# Nanobody mutants against a RidA family protein

The target was a eukaryotic RidA family protein.

Target sequence: MSGTVLHRKSGLVFISGQTAADEDGITAQTERVLQKVDERLAAAGTDKSHILQAQIWLKDIERDFKAMNGVWVQWVDQDNKPARATTEAPMANGKILVEIMVVASAKETP

Starting nanobody, numbered sequentially along the chain: EVQVVESGGGLVQPGGSLRLSCAASGFTLDSRTVNIGWYRQAPGNQHERVAIIYGDGARIYPDSVKGRFTISRDNAKNTGYLQMNSLKSEDTAVYYCATALILSEDDFDTYWGQGTQVTVSS

Predicted complex (target, then binder):
């Protein structure tokens, strides 16, 4: 799977940063980005309860942090909150308001 | 101390309507800092989000309920609502209200109610 790396010795799954420039506004972009993260975790055989770390970049943190964070807190596994850092950065595309990259653990073999 | 309690569930015929309420106590719903989401879970299934209203006023629904369900909030009454119209048998589930209190950029609490049963039977 492009942009997903399973490190077999550690059982870690690395998901490339996800963006959703097609969506209008920070709330819609964050929703779509997290949906993409769910899809990639599922394709790697794991889920958001196994996320260990998340990195979030915002184009305009003063404007968008509260709205982005509102989406995040409704999405995140309440019992398995990852370590998270959020910062402001220039984005690769002027329409990108948010990018999220996660590291998760793989599930144990059934 | 901090509680969220759902009410308004019941038995209804297909095509009918129900309005669910989500009453908060021990904290104040504030449209700028607190989200309200409605989720449902049928037996044997994972729970599904059916509506959310964010602090910035954005409202989001999955396609399965879009056009039939409407989420709203009345912060003066410390209560959120889910209006469910044109109900189908597939909507039968326990419905849960969840709210998130955002304390800081990396600190938040989420509160879930105990659920209210909605049964759509023909």

All structures and changes in binding described here were predicted, not measured.

## Ile60Asn

For Ile60Asn, predicted binding to the target was lower. The change put a polar amide in place of a hydrophobic side chain in CDR2. Neither the starting design nor the mutant could be placed reliably on the target, so contacts could not explain the loss.

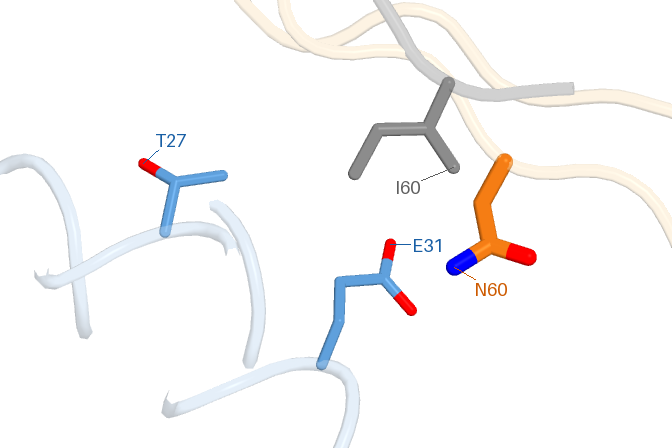
Ile60Asn, with the old side chain in gray, the new one in orange, and target residues Thr27 and Glu31 in blue. These views use one predicted model apiece and draw its polar contacts as dashes; only those that persist from model to model count as bonds in the text.

## Asn35Leu

Asn35Leu, compared with the starting design, was predicted to reduce affinity. Leucine is close to asparagine in size, but its side chain cannot form hydrogen bonds. This CDR1 position may have needed a polar group, although the binding mode remained uncertain.

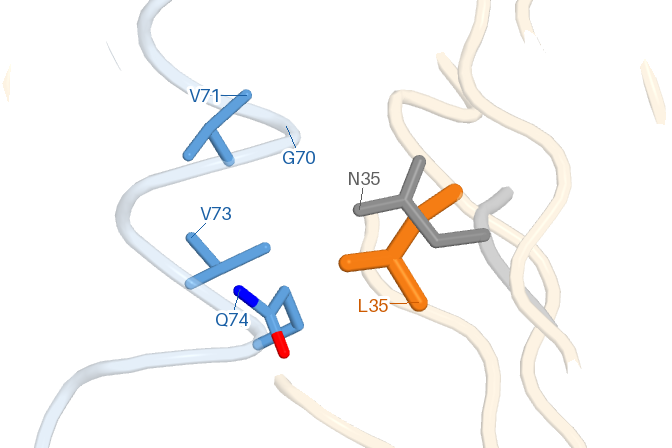
Asn35Leu beside target residues Gly70, Val71, Val73 and Gln74.

## Gly37Arg

The binder was altered by Gly37Arg, and its modelled grip on the target loosened. A long, positively charged side chain replaced a CDR1 glycine. It may have been hard to accommodate, but there was no dependable complex in which to check.

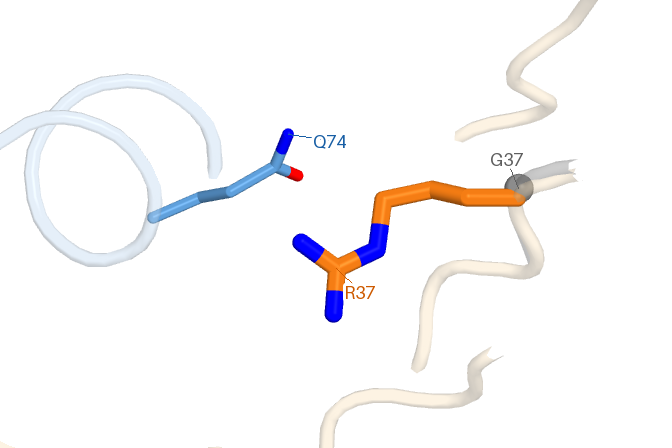
Gly37Arg near target Gln74, with the old binder laid onto the new pose.

## Ile52Tyr + Asp106Gln

With Ile52Tyr + Asp106Gln, predicted affinity fell. CDR2 gained an aromatic ring and CDR3 lost a negative charge. The binder's placement stayed unresolved, and the effects of the two changes could not be separated.

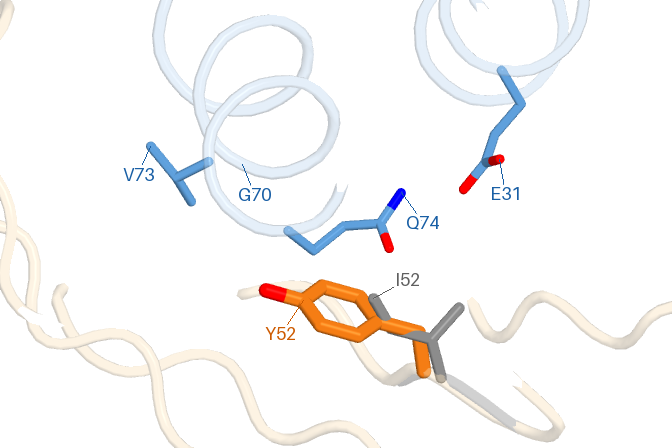
Ile52Tyr with target residues Glu31, Gly70, Val73 and Gln74.

## Tyr54Phe + Thr99Glu

For Tyr54Phe + Thr99Glu, computed binding was lower than for the starting design. The pair removed a hydroxyl from CDR2 and added an acid to CDR3. Either could have been responsible, and neither structure offered trustworthy contacts.

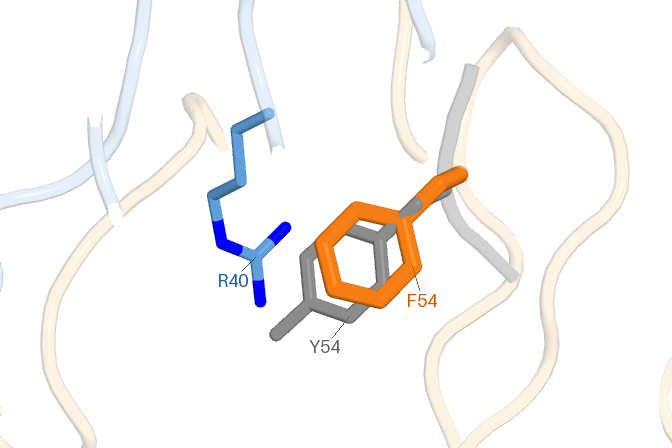
Tyr54Phe and target Arg40, with the old binder superimposed on the new pose.

## Ile60Gln

Ile60Gln was predicted to reduce affinity relative to the starting design, again without a settled binding mode. Glutamine reaches further than asparagine yet also lost ground, suggesting that a neutral amide was a poor substitute for this isoleucine.

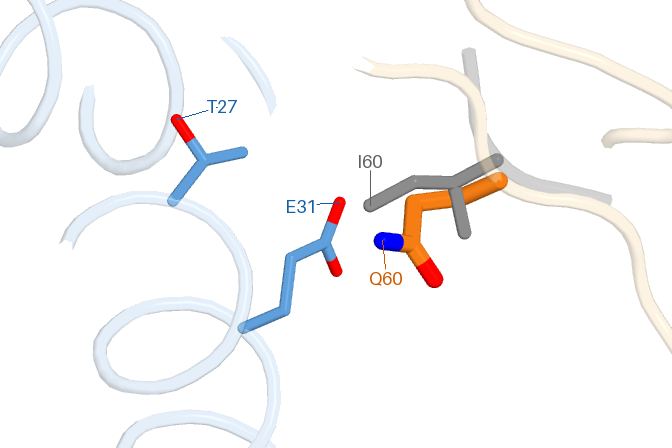
Ile60Gln beside target residues Thr27 and Glu31.

## Asn35Ser + Ile60Arg

The binder was altered by Asn35Ser + Ile60Arg, and its predicted grip stayed about as it was. Serine kept position 35 polar, while arginine brought a positive charge to position 60. With the complex still uncertain, two harmless changes could not be told from two that offset each other. Neither was kept.

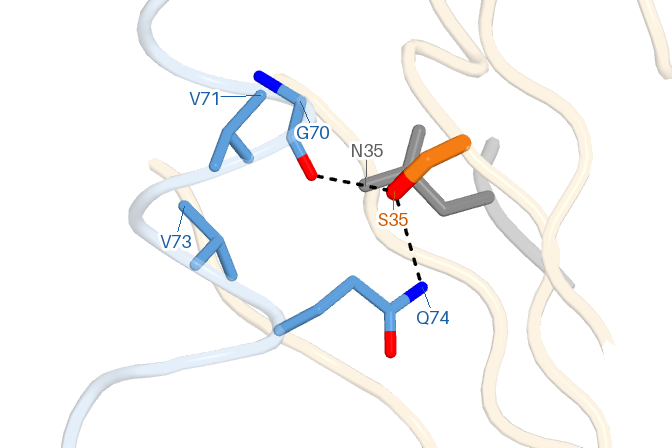
Asn35Ser with target residues Gly70, Val71, Val73 and Gln74.

## Ile60Val

With Ile60Val, computed affinity held about steady. Valine is a carbon shorter than isoleucine but similarly branched and hydrophobic, which may explain the tolerance. No reliable placement emerged, and the starting design remained the best design so far.

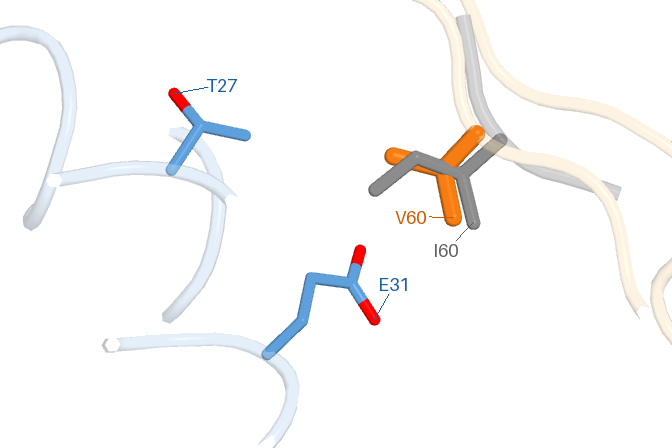
Ile60Val near target residues Thr27 and Glu31.

## Gly55Ile

For Gly55Ile, predicted binding was higher. The binder now took up a well-defined position, with Ile55 in CDR2 resting against target Lys66. Isoleucine offers a nonpolar surface suited to the hydrocarbon part of a lysine, and it restricts the backbone more than glycine does. Either property may have helped settle the loop. This mutant became the best design so far.

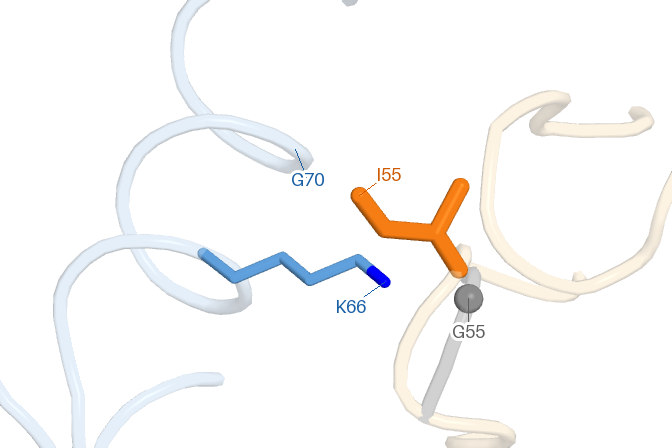
Gly55Ile with target residues Lys66 and Gly70.

## Ala58Gly + Ile60Leu

Ala58Gly + Ile60Leu, compared with the best design so far, was predicted to reduce affinity. In CDR2, Ala58 had packed against target Thr27, whereas glycine made no lasting contact. Leu60 lay against target Glu31, as isoleucine had. Losing the alanine methyl group was a plausible cause, though the different shape of leucine may also have mattered.

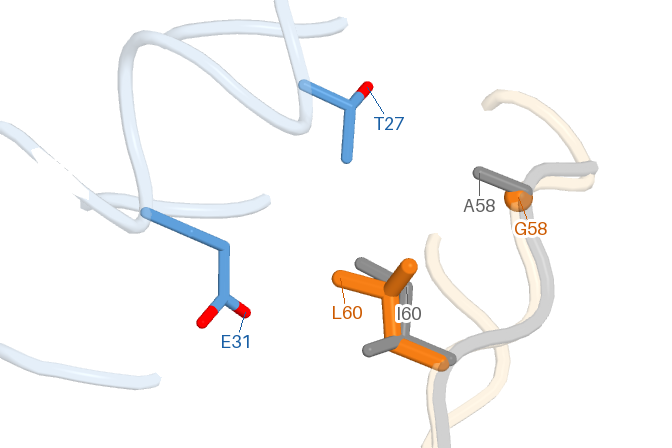
Ala58Gly + Ile60Leu beside target residues Thr27 and Glu31.

## Ile60Phe + Thr110Glu

The binder was altered by Ile60Phe + Thr110Glu, which left its modelled grip much the same. The larger Phe60 kept the contact with target Glu31 and also reached Thr27 and Ala28, while binder Asp56 gained packing against target Thr27. In CDR3, however, Thr110 had packed against target Gln78 and hydrogen-bonded to it, and Glu110 only grazed that residue. The gain in one loop may have cancelled the loss in the other. Neither change was carried forward.

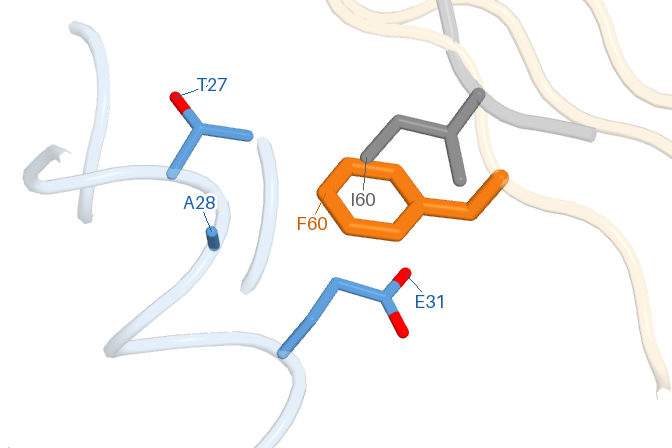
Ile60Phe with target residues Thr27, Ala28 and Glu31.

## Asn35Ala

With Asn35Ala, predicted affinity fell. Binder Asn35 had formed hydrogen bonds to the backbone of Gly70 and to Gln74, both in a target helix. Alanine has no polar side-chain atoms and merely brushed Gly70. The missing bonds probably explained the loss, a reading consistent with the earlier decline for leucine and with the level result for the pair containing serine.

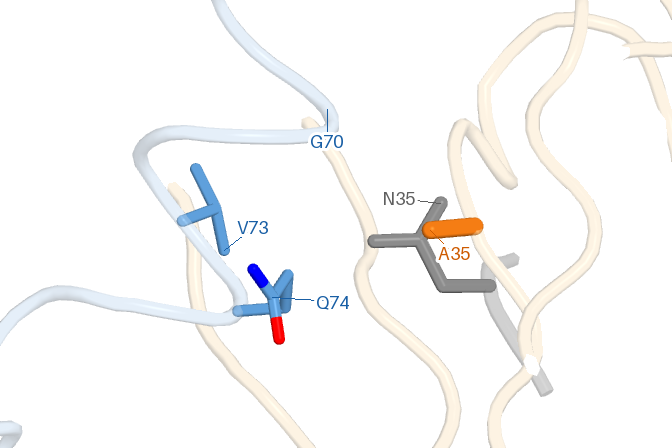
Asn35Ala near target residues Gly70, Val73 and Gln74.

## Ala100Phe + Phe108Trp

For Ala100Phe + Phe108Trp, computed binding was higher. In CDR3, Ala100 had scarcely reached target Val73 and Gln74, and the phenylalanine ring packed against both. Trp108 retained the packing of Phe108 against target Val73, Val76 and Lys81, while the contact with Gln78 became a hydrogen bond, something an indole NH can supply and a phenyl ring cannot. Better coverage of Val73, the new bond or both may have contributed. Both changes joined Gly55Ile in the best design so far.

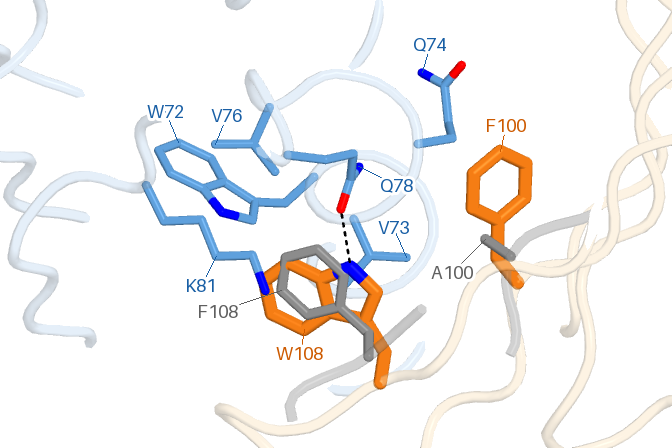
Ala100Phe + Phe108Trp with target residues Trp72, Val73, Gln74, Val76, Gln78 and Lys81.

## Asp106Trp + Trp108Ala

Asp106Trp + Trp108Ala, compared with the best design so far, was predicted to enhance affinity. Binder Asp106 had only grazed target Arg84, and Trp106 lightly touched Val73, Gln78, Lys81 and Arg84. The small Ala108 gave up packing against target Val76 and Lys81, but stayed on Val73 and hydrogen-bonded to Gln78 through its own backbone.

The wider interface shifted too. Binder Asp107 gained a salt bridge to target Lys81, binder Asn35 a hydrogen bond to target Gln74, and binder Ile55 packing against target Gly70. In exchange, Gln74 lost its hydrogen bond with binder Arg49 and its packing with binder Ile52, and Gly70 lost its packing with binder Tyr54. The benefit may have come from this reseating more than from the light contacts of Trp106. Both changes were carried forward.

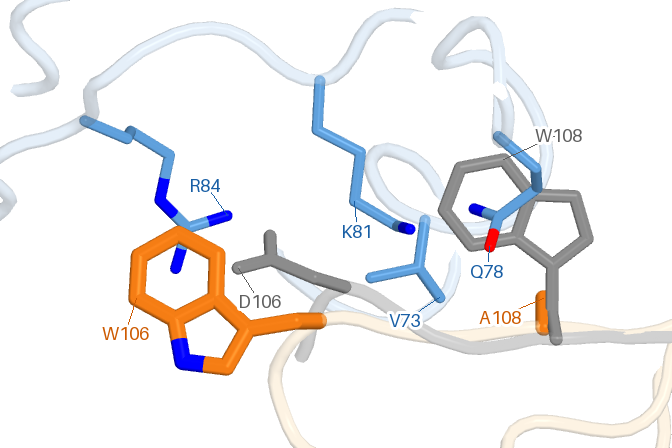
Asp106Trp + Trp108Ala among target residues Val73, Gln78, Lys81 and Arg84, with the old binder laid onto the new pose.

## Ile60Val + Trp106Asp

The binder was altered by Ile60Val + Trp106Asp, and its predicted grip loosened greatly. Val60 still lay against target Glu31, and the restored Asp106 packed against target Arg84. Elsewhere, binder Arg49, Ile52 and Tyr54 recovered their earlier contacts, while Asn35 lost its bond to target Gln74, Ile55 left target Gly70, and Ala108 lost its backbone bond to target Gln78.

Ile60Val alone had been neutral, albeit in the starting design, so removal of the tryptophan was the likelier cause. Trp106 may have held the binder in an arrangement that suited Ala108.

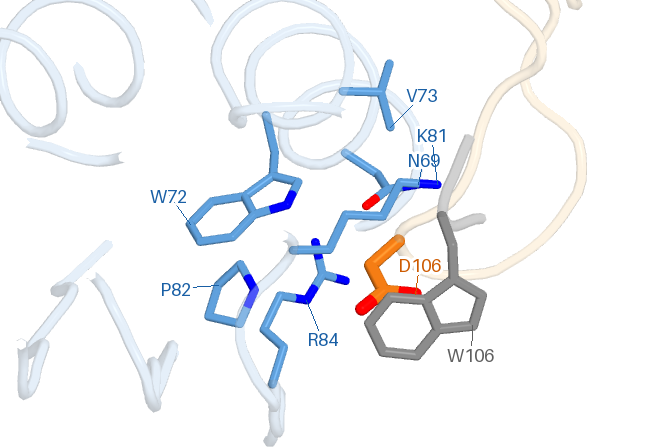
Trp106Asp with target residues Asn69, Trp72, Val73, Lys81, Pro82 and Arg84.

## Ser104His + Ala108Thr

With Ser104His + Ala108Thr, computed affinity fell sharply. In CDR3, Ser104 had brushed target Asn69 and Val73, and histidine brushed only Asn69. Thr108 still packed against target Val73 and hydrogen-bonded to Gln78, though no longer through its backbone. Binder Asn35 again lost its bond to target Gln74, and binder Tyr54 replaced Ile55 against target Gly70. Added bulk at either position may have shifted the binder, since the local contacts alone hardly explained so large a drop.

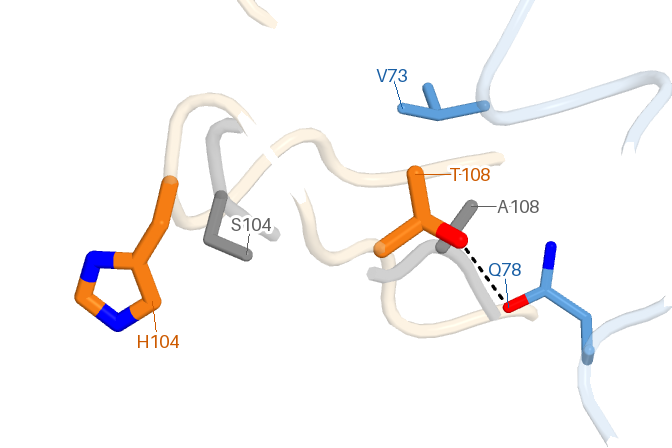
Ser104His + Ala108Thr near target residues Val73 and Gln78.

## Ile52Leu

For Ile52Leu, predicted binding was lower. In CDR2, Ile52 had made only glancing contact with target Glu31 and Gln74. Leucine packed against Gln74, as binder Asn35 now did too, but binder Ile55 came away from target Gly70. The differently branched side chain may have pressed on one turn of the helix at the expense of the fit at the neighboring turn.

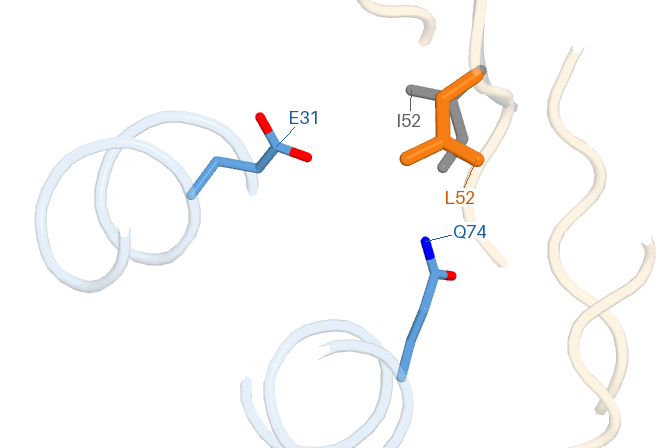
Ile52Leu beside target residues Glu31 and Gln74.

## Ile52Leu + Asp56Leu

Ile52Leu + Asp56Leu, compared with the best design so far, was predicted to reduce affinity. Leu52 again met target Gln74. Binder Asp56 had hydrogen-bonded to target Thr27 and packed against Ala67, whereas Leu56 gave up the bond and lay against target Lys66 and Ala67. Binder Tyr54 gained contact with target Gly70, and binder Ile60 lost its packing against target Glu31. Because Ile52Leu had been unfavorable alone, the part played by Asp56Leu remained unclear.

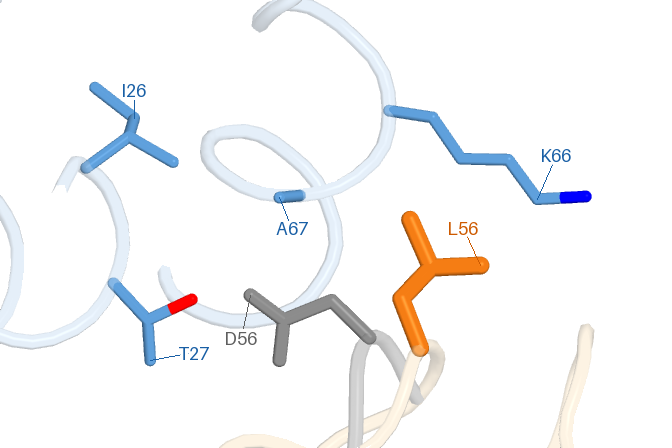
Asp56Leu with target residues Ile26, Thr27, Lys66 and Ala67.

## Gly55Ile + Ala100Phe + Asp106Trp + Phe108Ala

The best design overall was the one reached with Asp106Trp + Trp108Ala. It differed from the starting nanobody by Gly55Ile + Ala100Phe + Asp106Trp + Phe108Ala and was predicted to bind far better, with a confidently modelled interface.

Final sequence: EVQVVESGGGLVQPGGSLRLSCAASGFTLDSRTVNIGWYRQAPGNQHERVAIIYIDGARIYPDSVKGRFTISRDNAKNTGYLQMNSLKSEDTAVYYCATFLILSEWDADTYWGQGTQVTVSS

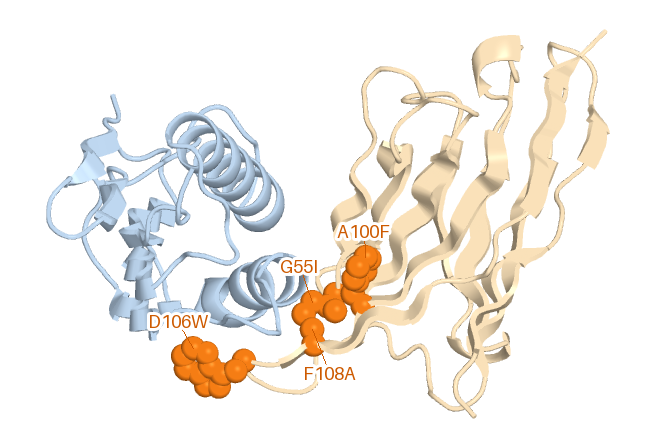
The whole final complex, with the target in pale blue, the binder in pale orange and the side chains that differ from the start as orange spheres.

## What the predictions favored

Along the target helix running through Phe65 to Gln74, the predictions favored hydrophobic packing around a polar anchor. Binder Asn35 supplied the anchor, bonding to target Gly70 and Gln74. Binder Ile55 covered target Gly70, Phe100 covered target Gln74, and Ile102 and Ala108 met target Val73. Binder Glu105 lay against target Phe65 and used its backbone to bond to target Asn69.

At the target loop holding Gln78 and Lys81, the preferred CDR3 combined a bulky Trp106, an acidic Asp107 for the salt bridge, and a small Ala108 with its backbone hydrogen bond.

The helix bearing target Thr27 and Glu31 took mixed chemistry. Thr27 had a hydrogen bond with binder Asp56 and packing from Tyr54 and Ala58. Glu31 had a salt bridge with the binder's framework Arg49, a hydrogen bond with binder Tyr54 and packing from binder Ile60.

On the binder, the predictions argued against leucine or alanine at 35, arginine at 37, leucine at 52 and amides at 60. The steepest losses came from paired changes that removed Trp106 or enlarged positions 104 and 108. Both pairs also disturbed Asn35 and Ile55, suggesting that a CDR3 change was best judged by its effect on all three loops.